User: The target is a LexA family protein from an unclassified Phaeobacter, possibly just one domain of it.

Target sequence: MKYGLTARQAQCLAFIKQQLRGGVSPSYDEIAEHMGLASKNGAHRYVHTLVKRGYIEILPNCKRSIRLLGGNLEERLNQIDATAIAMLLGEMPFPDGTDEIRDLVAAIRKDEAHNG

Starting minibinder, 81 residues: MKKKEKKILKQYKKESKEFKKELKETKDPLERIELELLILLIKFAAYKEILEVSDDPKYKKEFDEAKKEAKEILKKLKKLR

Co-folded model of the target and the binder:
């Protein structure tokens, strides 16, 4: 889960996944506290990046509305595209981006084997 | 060609050769698109690094071409939807 994201971005995503396994989407305050941030603004930035990269989605004006993405082909293809674009923009280290693209393709291939 | 530029290109060609070898053995359309994209991305990265130490327009041309081709491969990826 660390590939293709900075260490801090991966930490944020891991926390979100942990909270969702517990049945409750975390608030921005809870994300900021977990990340050791002084304010919600830092948490909002991490969440925005994860949304932009296709790892999560949120409902506007809905508290605790974070959902994980990557459960279907379209979502995984979006993650590959976003990763490549981030690499071309200098926003992602190339080794991390390369590994993420390979992992995403492997995940698609695994899903194809299970679904038919 | 300066020594630093030559070293960067040698590393790129080594990495590219490994992906190209895998591409020859791969028939799955998604895996082929993946490998073509990765080859172009490492080419982009190599020429981006060269441009930090060189003003030669031939390297800028290679950089721009790799970026353009990578974007075209991404369009192929979107068609798999």
């Amino acid at each position: 889960m660390k590939y293709g994201l900075t260490a801090r971005q991966a930490q944020c995503l891991a926390f979100i996944k942990q909270q969702l396994r517990g049945g409750v989407s975390p608030s921005y305050d809870e994300i900021a506290e977990h990340m050791g941030l002084a304010s919600k603004n830092g948490a909002h930035r991490y969440v925005h990046t994860l949304v932009k990269r296709g790892y999560i989605e949120i409902l506007p004006n809905c508290k605790r509305s974070i959902r994980l993405l990557g459960g279907n082909l379209e979502e995984r293809l979006n993650q590959i595209d976003a990763t490549a674009i981030a690499m071309l923009l200098g926003e992602m280290p190339f080794p991390d981006g390369t590994d993420e693209i390979r992992d995403l393709v492997a995940a698609i291939r695994k899903d194809e084997a299970h679904n038919g | 060609m300066k020594k630093k530029e030559k070293k960067i290109l040698k590393q790129y060609k080594k990495e590219s050769k490994e992906f190209k070898k895998e591409l020859k053995e791969t028939k799955d359309p998604l895996e082929r698109i993946e490998l073509e994209l990765l080859i172009l991305l490492i080419k982009f990265a190599a020429y981006k690094e060269i441009l930090e130490v060189s003003d030669d327009p031939k390297y800028k041309k290679e950089f721009d071409e790799a970026k353009k081709e990578a974007k075209e491969i991404l369009k192929k990826l979107k068609k798999l939807r």

What is the site like?

Model: It is mostly helical, with hydrophobic target residues such as L77, L88, F94 and V105 alongside charged ones such as R102, R109 and E112. The binder meets it mainly through helices 2 and 3. All structures and binding effects here are computed and would need confirming by experiment.

User: Are the binder swaps E34V, L41G and L80P together expected to enhance or reduce affinity?

Model: Expected to reduce it greatly. Binder E34 forms a salt bridge with target R102, L41 rests on target M87, L88 and F94, and L80 only grazes the site. The variant has no reliable pose. Lost contacts could be responsible, as could helices weakened by glycine and proline.

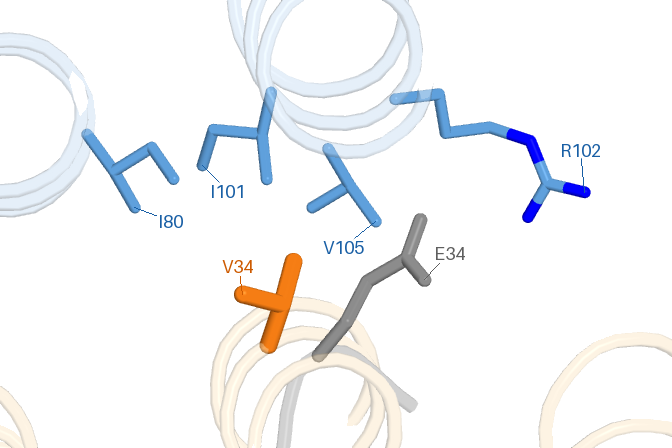
E34V beside target I80, I101, R102 and V105, with the old side chain gray, the new one orange and target residues blue. Each close-up shows one of several predicted models, with close polar atoms joined by dashes; a bond that most other predictions lack is treated as absent in the text.

User: Is the R81L variant a stronger or weaker binder than the baseline?

Model: Neither; it is predicted to be on par. Arginine touches target E74 and hydrogen-bonds to N78, whereas leucine lies against target L73, E74 and L77, apparently an even trade. The starting design remains the baseline.

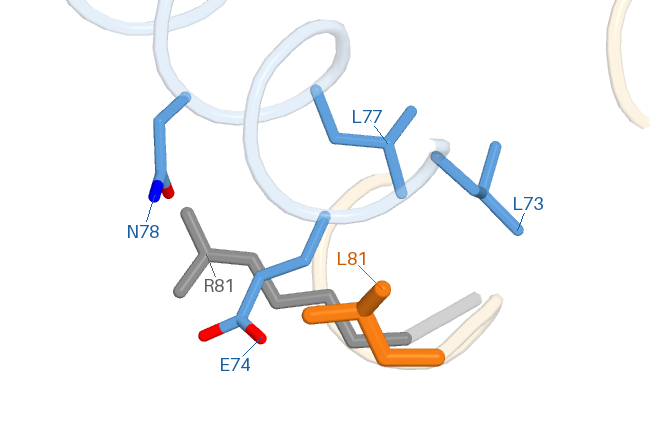
R81L beside target L73, E74, L77 and N78.

User: I'm considering ordering L77I. Does it bind better or worse?

Model: Far worse, by prediction. Binder L77, in helix 3, nestles against the target's L77 and I80, and with isoleucine no convincing complex emerges. Branching nearer the backbone may spoil the fit or strain the helix.

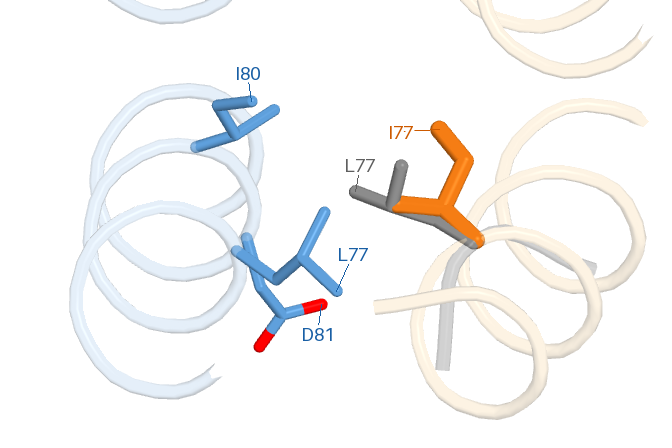
L77I overlaid on the earlier pose, with target L77, I80 and D81.

User: Should L30V, E31K and R81L enhance or reduce affinity?

Model: A large reduction is expected. Binder position 30 trades target V105 and I108 for R109. E31K loses a salt bridge to target R109 and sits near R102, where repulsion is likely. Binder L81 reaches target L77 and I108, and binder K78 gains a contact, but binder F44, L74 and L77 all lose packing.

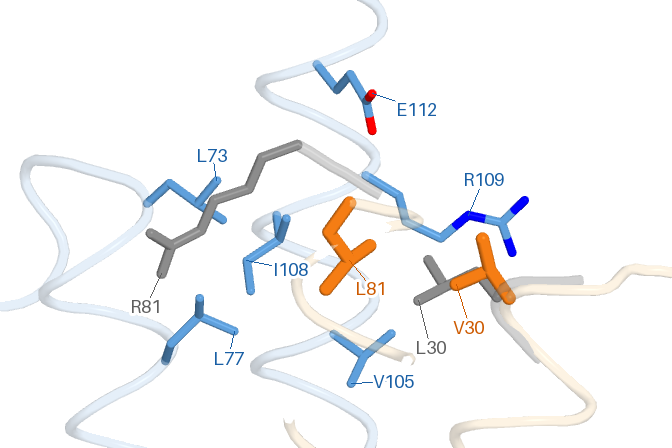
R81L and L30V, with the old binder overlaid on the new pose, near target L73, L77, V105, I108, R109 and E112.

User: Is a variant with L30R, A45E and R81L stronger or weaker?

Model: Predicted to be much weaker, with no dependable pose. Binder L30 normally covers target V105 and I108, and A45 touches target F94. Since R81L alone is neutral, the new charges at those hydrophobic contacts are the likelier cause.

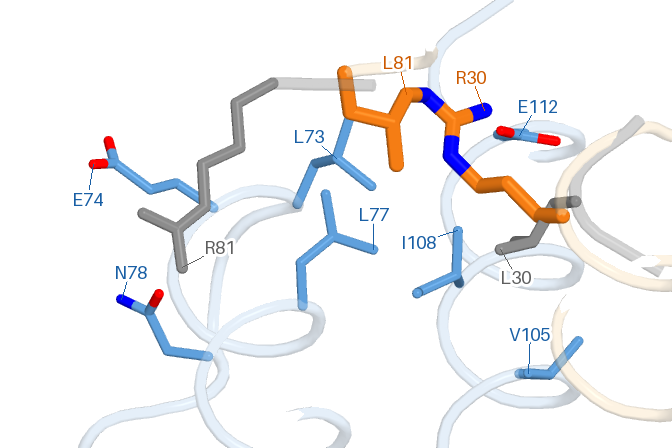
R81L and L30R overlaid on the earlier pose, near target residues including E74, L77, V105 and I108.

User: If I order F19S, do I get better or worse binding?

Model: Predicted binding drops sharply, and the binder cannot be placed reliably. Its F19, in helix 1, only brushes target T98 and R102, so the contacts don't explain this.

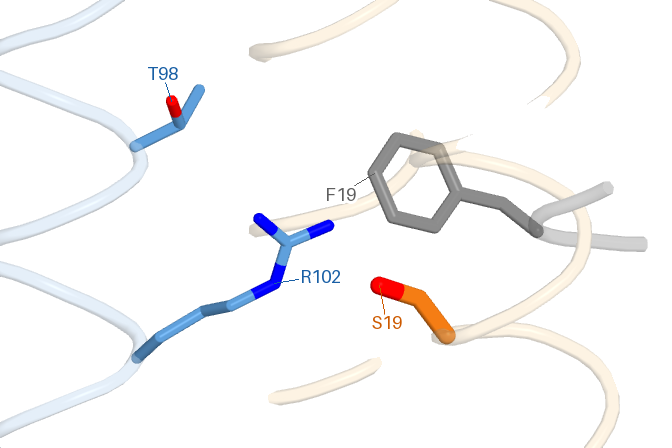
F19S beside target T98 and R102.

User: Are F19W, L37Y and K67V expected to be enhancing or reducing?

Model: Expected to be strongly reducing. Binder L37 sits on the small target A84, while F19 and K67 hardly reach the target. Tyrosine might crowd A84, but without a trustworthy pose or separate swaps, the cause stays open.

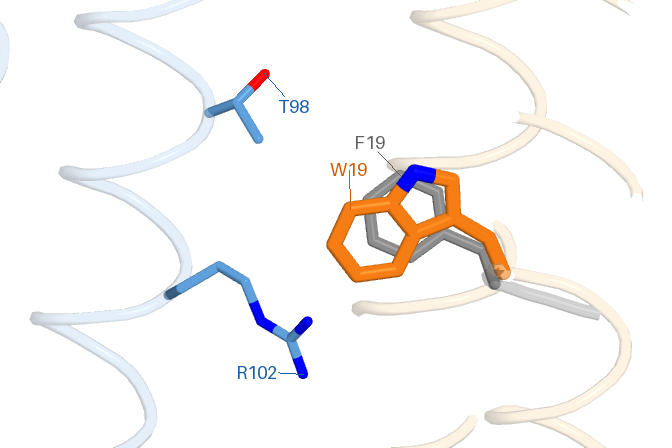
F19W overlaid on the earlier pose, with target T98 and R102.

User: Is L77A stronger or weaker than the baseline?

Model: Much weaker in the prediction, with no settled pose. Alanine is probably too short to reach target L77 and I80. Since isoleucine also fares badly, both leucine's size and its shape seem to matter.

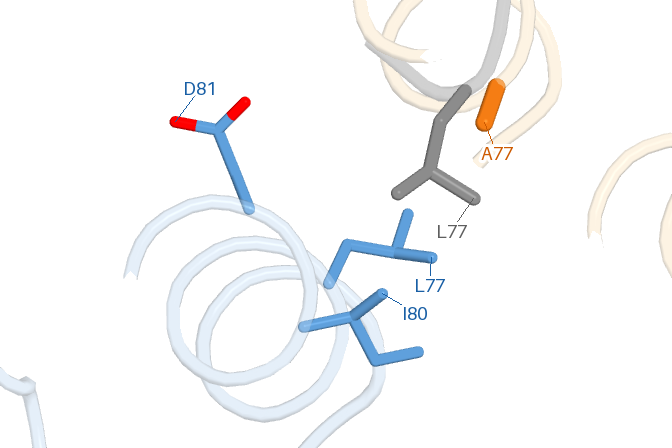
L77A overlaid on the earlier pose, with target L77, I80 and D81.

User: I'm weighing an order for F19P, D28H and A45K together. Better or worse?

Model: Better; predicted binding improves, and this becomes the baseline. In a binder loop, D28 touches target R109 but lies near the like-charged E112. Histidine keeps that touch and hydrogen-bonds to both, plausibly relieving repulsion. Binder K45 still meets target F94, perhaps through its hydrocarbon stem, and P19 makes no lasting contact. The round doesn't isolate any one swap.

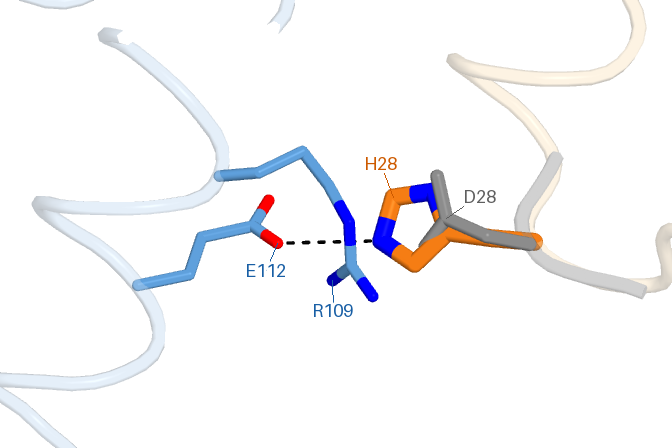
D28H beside target R109 and E112.

User: On this baseline, is L77I expected to enhance or reduce affinity?

Model: Expected to reduce it greatly again. Leucine's fit against target L77 and I80 gives way to an uncertain pose, so the swaps carried forward don't compensate.

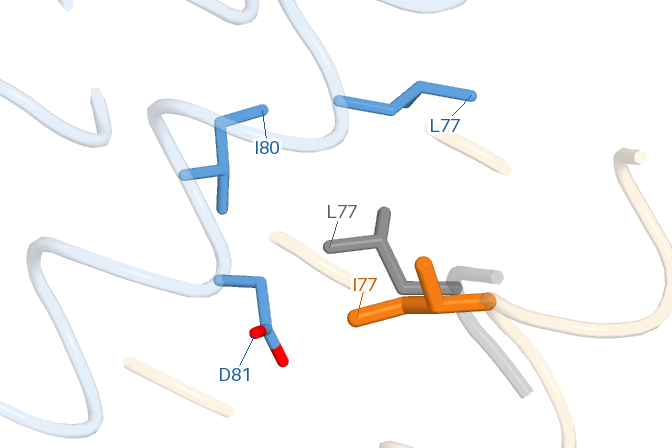
L77I overlaid on the earlier pose, beside target L77, I80 and D81.

User: Do L30F, L41S and F44Y make a stronger or weaker binder?

Model: A far weaker one is predicted, with no credible pose. All three alter hydrophobic contacts on helix 2: L30 with target V105 and I108, and L41 and F44 with target L88 and F94. Serine may leave a gap, and the larger side chains may fit poorly.

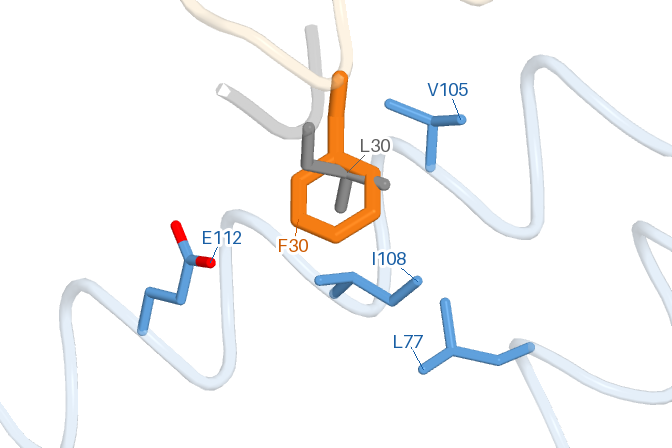
L30F beside target L77, V105, I108 and E112.

User: Would ordering K76Q get me better or worse binding?

Model: Neither; computed binding is about the same. Neither lysine nor glutamine at this helix 3 position holds a contact with the target, and the baseline keeps K76.

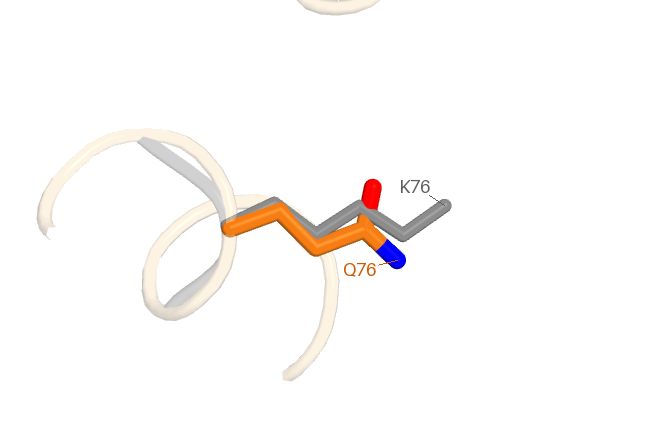
K76Q, with no target residue close enough to draw.

User: Should L38F, F44Y and K78R raise or lower affinity?

Model: They are expected to lower it greatly. Binder L38 fits among target T98, I101 and R102, but phenylalanine keeps only R102. Y44 meets target F94 and P95, leaving L88, and R78 gains a salt bridge to target D81. The pose also shifts, parting binder H28 from target R109 and breaking binder E22's salt bridge to target R102. Those losses seem to outweigh the gains.

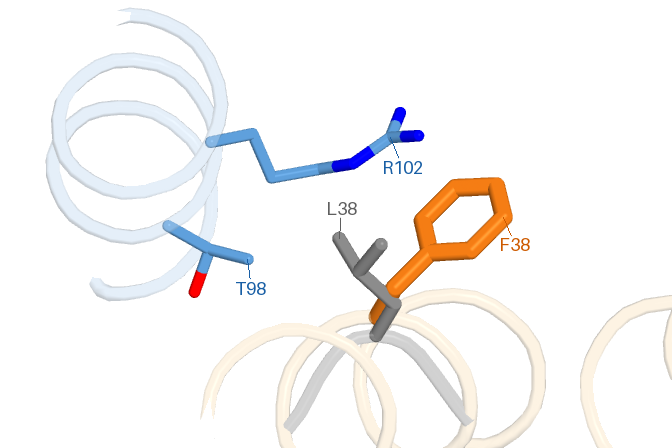
L38F, with the old binder overlaid on the new pose, beside target T98 and R102.

User: Is the E34K, F44L and L74K variant stronger or weaker?

Model: Modelled as much weaker, and its placement is unresolved. E34K reverses a charge paired with target R102, F44L removes a ring from target L88 and F94, and L74K puts a charge where leucine covers target A84 and I85. Any of these could hurt.

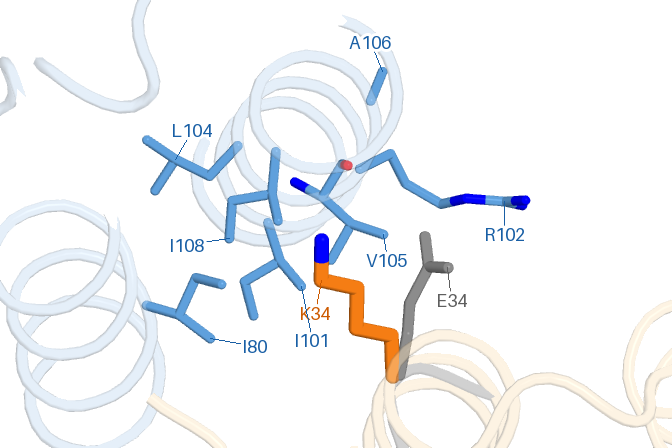
E34K overlaid on the earlier pose, near target residues including I101, R102 and V105.

User: Suppose I order F44Y, K45Y and K78H. Better or worse?

Model: Far worse, the prediction says. The tyrosines hydrogen-bond to the target backbone, Y44 at L88 and Y45 at M87 and M92, while H78 bonds to target D81. Binder I42 gains target F94, but position 44 loses it, and binder L38 loses target I101. The new bonds may not repay the disturbed packing, though the contacts don't clearly explain so large a drop.

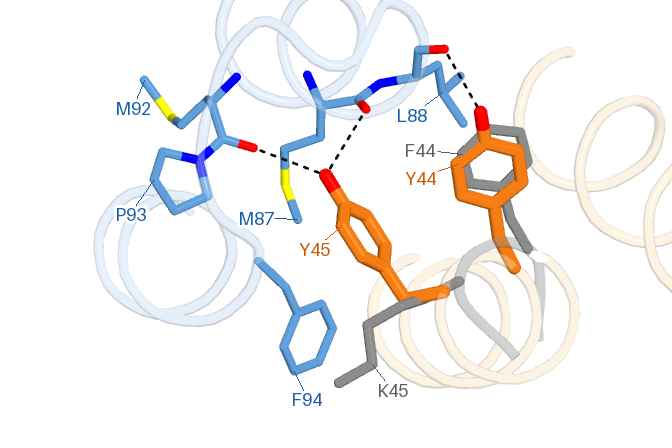
K45Y and F44Y beside target M87, L88, M92, P93 and F94.

User: Are E31Q, L74N and L80M expected to enhance or reduce affinity?

Model: Expected to reduce it steeply, leaving no reliable pose. Glutamine cannot keep E31's salt bridge to target R109, and polar asparagine probably suits target A84 and I85 less than leucine does. Binder L80 is peripheral, though its swap isn't ruled out.

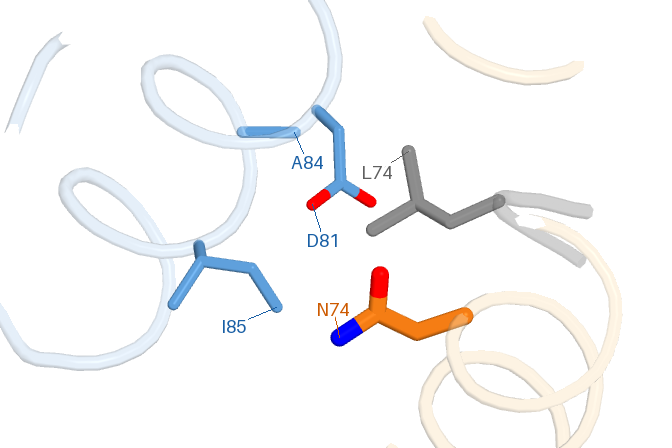
L74N overlaid on the earlier pose, with target D81, A84 and I85.

User: Is I42F stronger or weaker than the baseline?

Model: Predicted to be stronger, so it is kept. On helix 2, isoleucine only skims target F94, whereas phenylalanine settles against target T98. The larger side chain probably fills space that isoleucine cannot reach.

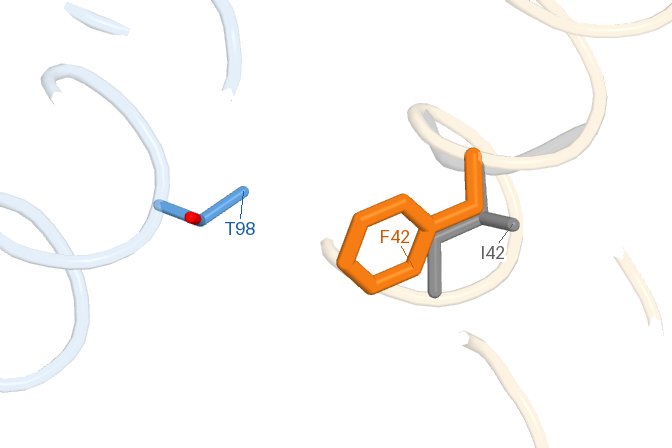
I42F beside target T98.

User: Which design is best overall?

Model: The one carrying F19P, D28H, I42F and A45K. It is predicted to bind far better than the start, with a confidently modelled interface.

Its sequence: MKKKEKKILKQYKKESKEPKKELKETKHPLERIELELLILLFKFKAYKEILEVSDDPKYKKEFDEAKKEAKEILKKLKKLR

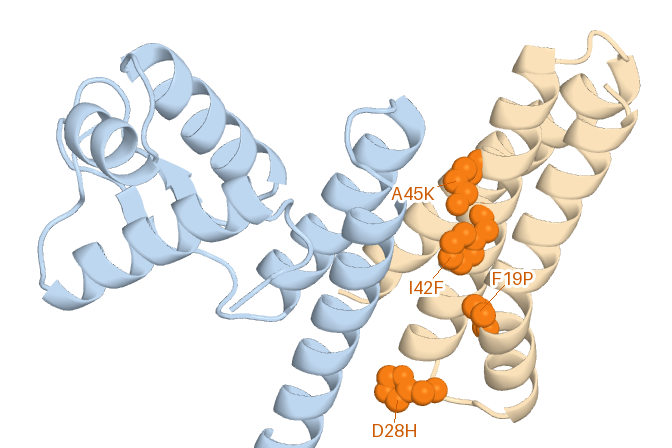
The final complex, with the target pale blue, the binder pale orange and side chains that differ from the start as orange spheres.

User: What does this target want from a binder?

Model: The predictions favor a hydrophobic face built from binder L30, L37, L38, L41 and F44 on helix 2, and A70, L74 and L77 on helix 3. Single swaps support leucine at 77 and phenylalanine at 42, while lysine is accommodated at 45.

Beside that face, they favor acidic binder E22 and E34 for target R102, binder E31 for target R109, and a hydrogen-bonding histidine at 28 for target R109 and E112.

They disfavor isoleucine or alanine at binder 77 and serine at 19. With less certainty, because the swaps come in groups, they also argue against removing the acids at 31 and 34, shrinking 41, enlarging 37 or 38, replacing F44, or making 74 polar.